The target is a LigT-like protein from Coemansia.

Target sequence: MSSKYSLWLCPPTTSTTHSVLDAAIAKLSLSLGTPRFAPHVTLFSPIMASSDAEALEQTSAFVGQLRQQNKDGAMGISVDIGDLATGSTFYQCVFLECPGSPELFKANSIARQHWRIESQPQFRPHISLVYNNCPTDKLAKMKAQVRAALPADMPMLSFVATDIYVVKTAGPLSQWSCAGTVSISSKEDN

Starting minibinder sequence: MSDEEIEGIYTDEDKEFDELLKYFNSLEKKIMELAGKDDEEAEKAKEELEKVYRKFLALFGNIQ

Folding the sequences together gives this model.
């Protein structure tokens, strides 16, 4: 029986970026009555696996492909933080766009090759701040509330992801859990 | 756990995903049962499984 897993890129937990985004998400969750979740960019989803161990094995194989095809020796994947935007779905309600990182788009492309799903038309990387079923006519007000919870210079919070978080995103959001992480490092020393 | 945690967030999109997931799991079971017994039917089920997986990605990919 397979479950859904997602590959997340997260700001390092010791970074200012993590602290700022996590605090904003927590504050918005309390004030809006919406779910709290860890700050992340979804690199690729869905992955189908029958256990956490299998999901981690598939992800390790993907990272092997990533390292082979991205020989520049980067210690991670750069995530550039752009403008605040809104969308019309629960999981894409109010979010930060992540434009312009060739490394991020290449990593997604390699993931699509690895999982043999090459035809997906657009990868739109983003960092969600609110998950909500917000009526379209109220999105502008919600966006303003989210902006008030963020520092003025969001691009200064851009980060480098050094690990891929393998998250079981199966069932209700309250049941989501991290299965583990896989290091992106191109270093051969294990 | 609180009532809010028990209800969790379970969207219409999550329900649609779960219905498609039931079909996906039925195909996986069929592939396992047919492997080494009827390779032609097992391969047809694998092709259908790939179509279902592409549908997951098209409808629900990168949304979380």
């Amino acid at each position: 029986m397979s479950s859904k897993y997602s590959l997340w890129l997260c700001p390092p937990t010791t970074s200012t970026t993590h602290s700022v985004l996590d605090a904003a998400i927590a504050k918005l969750s309390l004030s809006l009555g919406t779910p709290r979740f860890a700050p992340h960019v979804t690199l690729f989803s869905p992955i189908m696996a029958s256990s956490d161990a299998e999901a981690l094995e598939q992800t390790s194989a993907f990272v092997g492909q990533l390292r082979q095809q991205n020989k520049d020796g980067a210690m991670g994947i750069s995530v550039d933080i752009g403008d605040l935007a809104t969308g019309s779905t629960f999981y894409q309600c109010v979010f930060l766009e992540c434009p312009g990182s060739p490394e991020l788009f290449k990593a997604n492309s390699i993931a699509r090759q690895h999982w043999r799903i090459e035809s997906q038309p657009q990868f739109r990387p983003h960092i969600s701040l609110v998950y909500n079923n917000c009526p379209t006519d109220k999105l502008a007000k919600m966006k303003a509330q989210v902006r008030a919870a963020l520092p003025a210079d969001m691009p200064m919070l851009s980060f480098v992801a050094t690990d891929i978080y393998v998250v079981k995103t199966a069932g209700p959001l309250s049941q989501w859990s991290c299965a583990g992480t896989v290091s992106i490092s191109s270093k051969e020393d294990n | 756990m609180s009532d809010e945690e028990i209800e969790g967030i379970y969207t219409d999109e999550d329900k649609e995903f779960d219905e498609l997931l039931k079909y996906f799991n039925s195909l996986e079971k069929k592939i396992m049962e047919l492997a080494g017994k009827d390779d032609e039917e097992a391969e047809k089920a694998k092709e259908e499984l790939e179509k279902v997986y592409r549908k997951f990605l098209a409808l629900f990919g990168n949304i979380q």

Every structure and binding outcome described here is a computational prediction, and none has been measured.

What does E5->Q + F17->D do to the starting design, in which the binder's E5 has no lasting contact with the target and its F17 rests against the target's K4?

The pair is predicted to destabilize the complex, and the starting design remains the template, the best design so far on which each step builds. The variant cannot be placed reliably, so its contacts are unknown. Aspartate might seem a natural partner for lysine, but it lacks the broad nonpolar face of phenylalanine. That loss is a plausible cause, though this step cannot separate the two mutations.

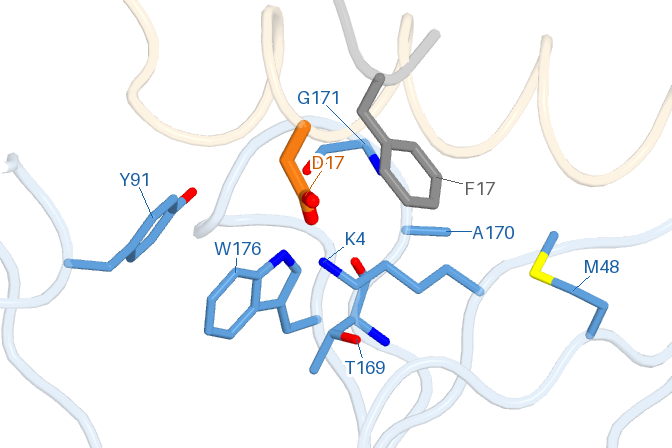
F17->D laid onto the earlier design's pose near the target's K4, M48 and Y91, with the old side chain gray, the new one orange and target residues blue. Throughout, dashed lines are the polar contacts of just the one model drawn; the description keeps to bonds found in a majority of the models.

How does the binder fare with F24->Y + F56->M, when F24 in its second helix lies against the target's S2 and M48, and F56 in its third against P46 and M48?

It comes out ahead in the prediction, and both mutations enter the template. Y24 keeps the same partners, M56 touches only M48, and the binder's F60 gains contact with the target's Y91. Tyrosine preserves the ring while adding a polar tip, and flexible methionine may fit around M48 more easily. Either could account for the gain.

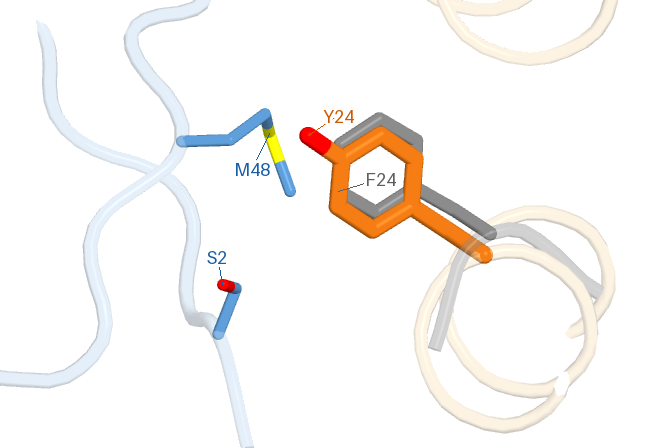
F24->Y beside the target's S2 and M48.

What follows from D14->E, at a second-helix aspartate that leans on the target's Y91 and hydrogen bonds to it?

Predicted affinity falls, so D14 stays. Glutamate makes the same kinds of contact with Y91, which leaves the drop unexplained by contacts alone. Its extra methylene may make the hydrogen bond harder to hold in good geometry.

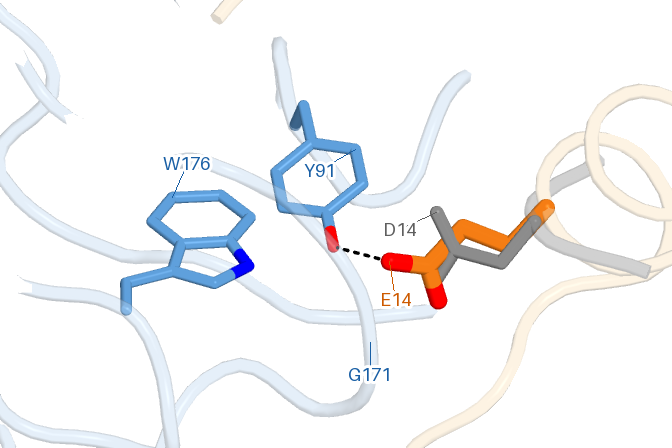
D14->E with the target's Y91, G171 and W176.

In the binder's C-terminal tail, I63 touches the target's Q92 and hydrogen bonds through its backbone to H126. What is the effect of I63->L?

Predicted affinity holds about level, and the template is unchanged. L63 finds no regular partner and the binder's I9 loses its side-on contact with the target's L173, while the binder's R54 picks up E118. These shifts may offset each other, or the isoleucine may simply contribute little.

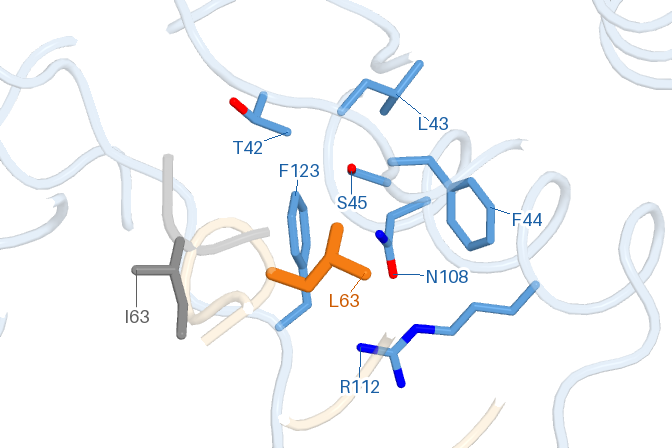
I63->L, with the old binder laid onto the new pose, near the target's T42, F44, S45 and F123.

What about E5->Q alone, at a first-helix position with no lasting hold on the target?

The prediction is essentially unchanged, and E5 is retained. Glutamine also stays clear of the target, so the charge here seems unimportant. This points to F17->D as the likelier cause of the first step's loss, although the template has changed since then.

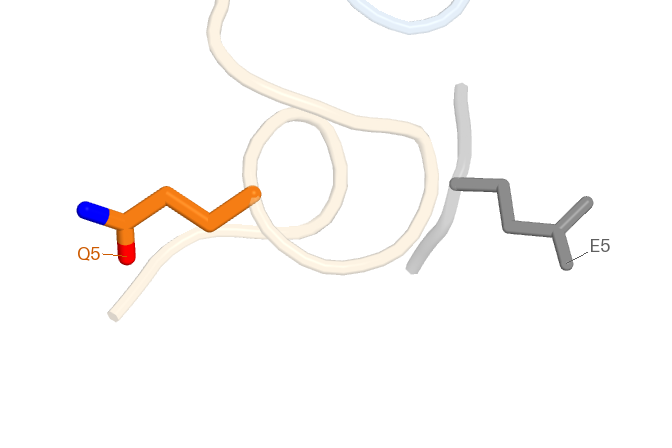
E5->Q, with the old binder laid onto the new pose and no target residue close enough to draw.

The binder's I6 sits against the target's P172, and its E28 hydrogen bonds to the target's S2. Where does I6->L + E28->R leave the design?

It comes out far behind in the prediction, and neither mutation is kept. No trustworthy arrangement of the two chains emerges. Arginine cannot accept a hydrogen bond as glutamate does, and it brings positive charge toward the target's N-terminus. Leucine's different branching could also spoil the fit at P172, so the cause remains open.

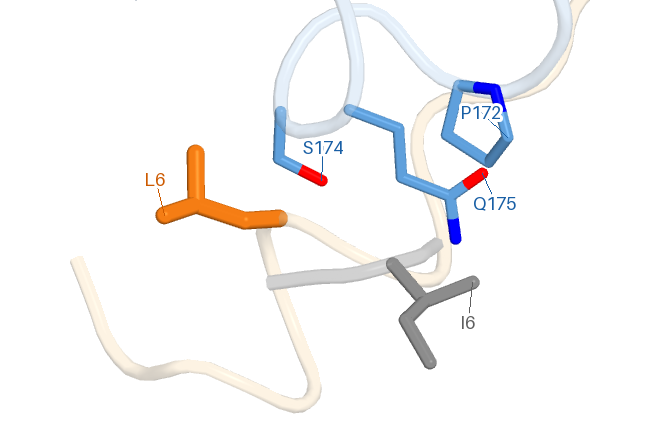
I6->L laid onto the earlier design's pose, near the target's P172, S174 and Q175.

What comes of D14->E + Q64->H? D14 is bonded to the target's Y91, while the binder's terminal Q64 hydrogen bonds to K4, contacts Y91 and W176, and uses its backbone to bond with H40, T42 and Y131.

This combination is predicted to destabilize the complex and is set aside. E14 still holds Y91. H64 keeps Y91 and W176, but its only hydrogen bonding is from its backbone to H126. The binder's F17 gains P46, while I9 no longer lies against L173, nor F60 against Y91. Since D14->E lowers predicted affinity by itself, the result says little about histidine.

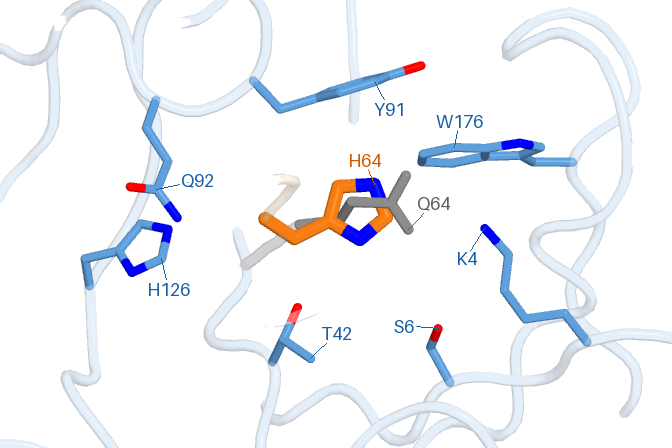
Q64->H among the target's K4, T42, Y91, H126 and W176.

How does D14->R + A58->V play out, given that D14 bonds to the target's Y91 and A58, in the third helix, only grazes the target's P121?

Predicted affinity falls sharply, and the template stands. The variant has no dependable binding position from which to read contacts. If even glutamate suits position 14 poorly, a longer side chain of opposite charge probably suits it less. Valine is also less comfortable in a helix than alanine and may share the responsibility.

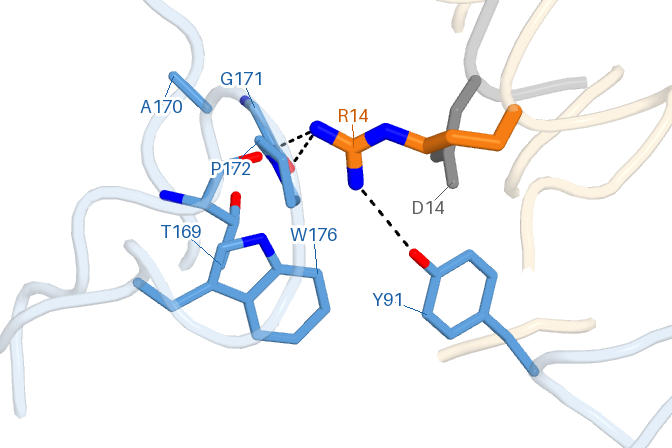
D14->R near the target's Y91, G171, P172 and W176.

What does the prediction make of E5->D, which shortens a binder side chain that has no regular target partner?

The design comes out roughly even, so E5 stays. D5 makes no lasting contact either, and the binder's I9 loses touch with the target's F90 at no evident cost. As with glutamine, the likely reason is that position 5 lies outside the interface.

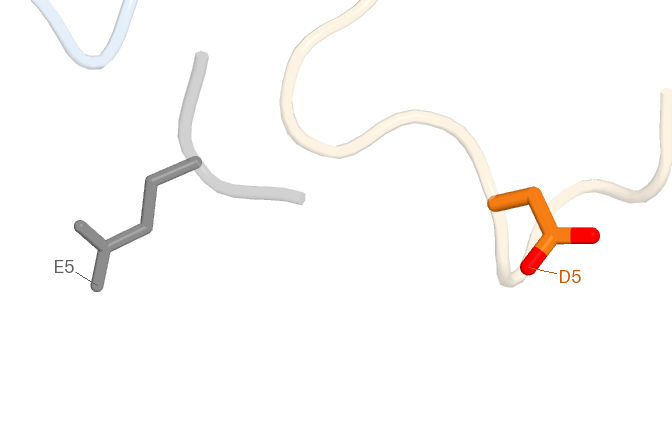
E5->D, with the old binder laid onto the new pose and no target residue within drawing range.

On the binder's third helix, E50 has no consistent target contact, and L57 nestles against the target's P46, I117 and P121. What happens with E50->R + L57->S?

Together they are predicted to stabilize the complex, and both are carried forward. The contacts do not readily explain why. R50 sits near the target's R116, a like charge, S57 retains only I117, and the binder's I9 no longer lies against L173. Perhaps the smaller serine lets the helix and tail settle better, but neither mutation is tested alone.

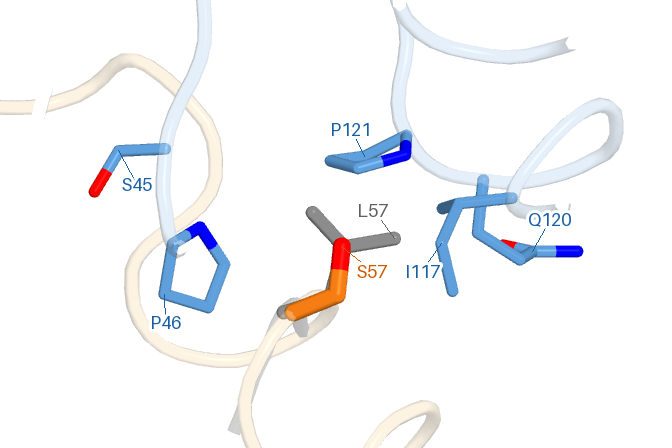
L57->S near the target's P46, I117, Q120 and P121.

With the binder's E28 bonded to the target's S2 and its R50 close to the positively charged R116, what does E28->Y + R50->E bring?

Predicted affinity falls steeply, so E28 and R50 remain. Y28 makes no stable contact, E50 merely brushes R116 without forming a salt bridge, and the binder's Y10 gains the target's G171. Both steps that replace E28 end far behind in the prediction, which suggests that its hydrogen bond matters. Each includes a second mutation, however, and undoing R50 may contribute here.

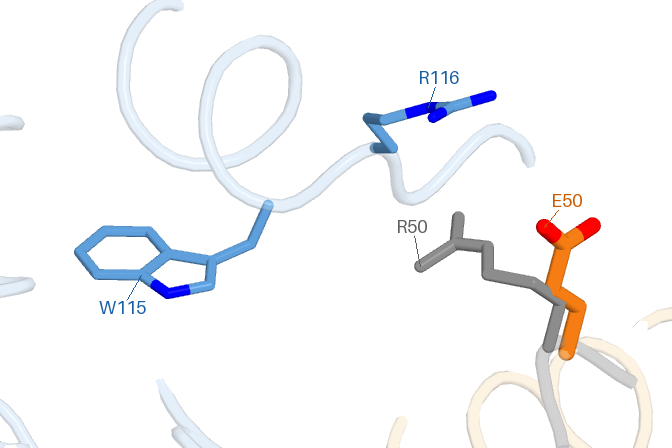
R50->E beside the target's W115 and R116.

In the current template, the binder's Q64 hydrogen bonds to the target's K4, bonds through its backbone to T42, and touches Y91 and W176. How does Q64->H do by itself?

Predicted affinity rises, and H64 joins the template. Histidine keeps those interactions, adds close contact with K4 and T169, and makes a backbone hydrogen bond to W8. Elsewhere the binder's T11 gains Y91, F17 gains P46 and S57 gains Q120, while F60 loses Y91, N62 loses F123 and I63 loses Q92.

A flat ring that can also hydrogen bond seems well suited to this mixed aromatic and polar site. The earlier loss with H64 may therefore reflect its companion D14->E, or a template that still had E50 and L57.

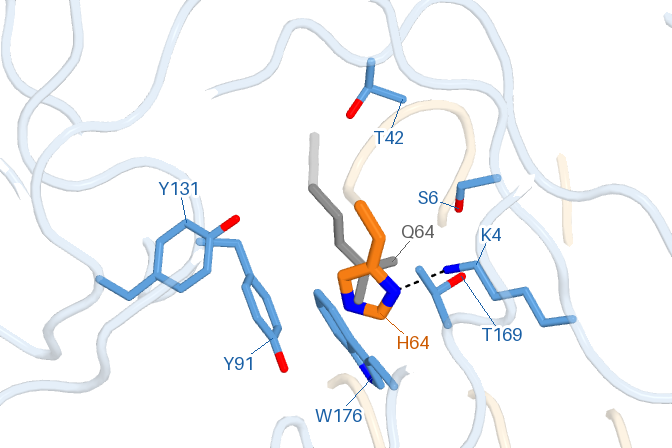
Q64->H among the target's K4, T42, Y91, T169 and W176.

What is the result of D14->E + R54->K, where D14 holds the target's Y91 and R54, in the third helix, lightly touches the target's R116 and I117?

The variant comes out behind in the prediction and is dropped. K54 settles against I117, but E14 leaves Y91 and only skims G171 and P172. The binder's T11 also loses Y91, F17 loses P46, and H64 no longer lies against K4. Every variant with E14 has lower predicted affinity, whether or not the Y91 bond survives, so the longer side chain probably fits this site poorly.

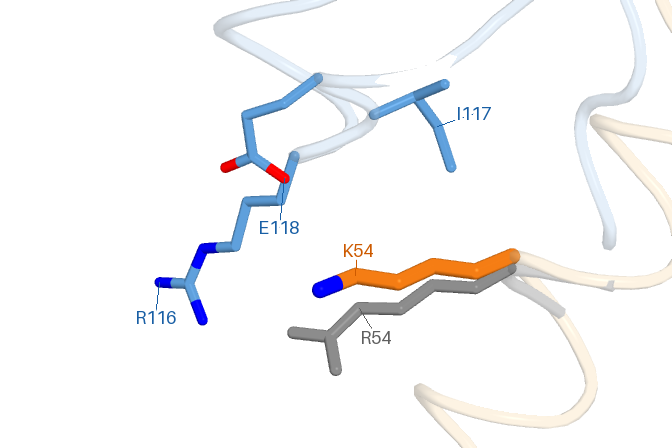
R54->K near the target's R116, I117 and E118.

The binder's E41, in the third helix, has no lasting target contact, and its I63 now rests on the target's Y91. What does E41->G + I63->L do?

Predicted affinity hardly moves, and neither mutation is adopted. G41 stays away from the target, and L63 has only glancing contact with K4, S45 and Q92. Leucine is again tolerated at position 63, suggesting that the exact shape of this side chain matters little.

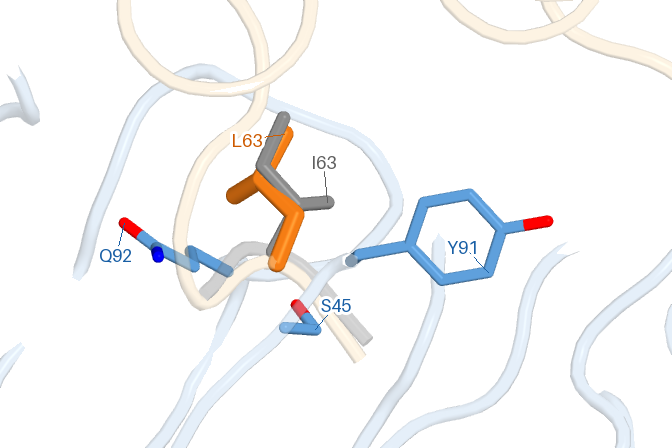
I63->L near the target's S45, Y91 and Q92.

And D12->A + R54->K, when the binder's D12 in the second helix has no regular partner and R54 just reaches the target's R116 and I117?

The prediction shows no real change, so the template is kept. A12 remains out of contact, and K54 touches the same residues just as lightly. Both positions appear peripheral, which strengthens the case that D14->E causes the loss when paired with R54->K.

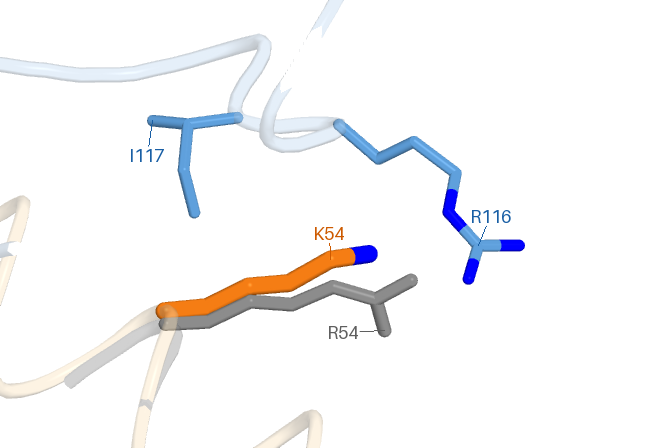
R54->K beside the target's R116 and I117.

Which design is best overall?

It is the template carrying F24->Y + E50->R + F56->M + L57->S + Q64->H, which comes out far ahead of the starting design in the prediction and has a confidently modelled interface.

Final sequence: MSDEEIEGIYTDEDKEFDELLKYYNSLEKKIMELAGKDDEEAEKAKEELRKVYRKMSALFGNIH

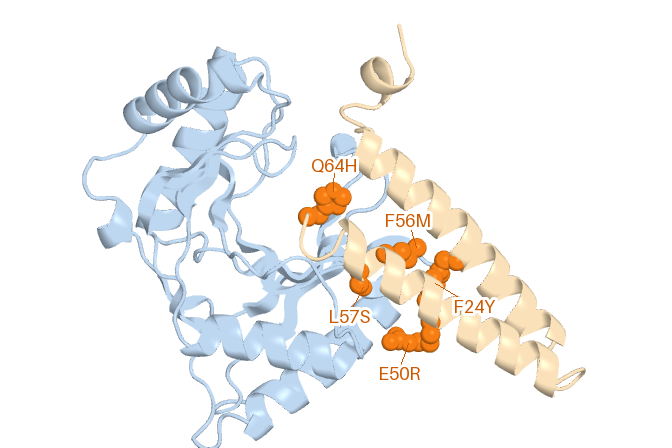
The final complex, with the target pale blue, the binder pale orange and side chains that differ from the start shown as orange spheres.

What, then, does this target want from a binder?

The predictions favor engaging the target's Y91 from several directions. The best-supported choices are a short aspartate at binder position 14 and histidine at position 64, whose ring lies among K4, Y91, T169 and W176. With less certainty, they favor an aromatic residue at 17 against K4 and P46, and glutamate at 28 to bond with S2.

Around the target's M48, the favored binder has Y24 and M56, and near R116 and I117 it has R50 and a small S57, with each pair supported only jointly. In the final model, R50 hydrogen bonds to the backbone of R116 despite their like charges. Untested binder positions also carry the interface: I9, Y10 and T11 cover P35, F90 and P172, N25 meets M1 and S2, Y53 lies across P46, M48, W115 and I117, and N62 bonds to S45 and Q120.

Binder positions 5, 12, 41, 54 and 63 appear tolerant of the substitutions tried. The predictions argue against lengthening D14 and, more tentatively, against replacing F17 with an acid or E28 with arginine or tyrosine.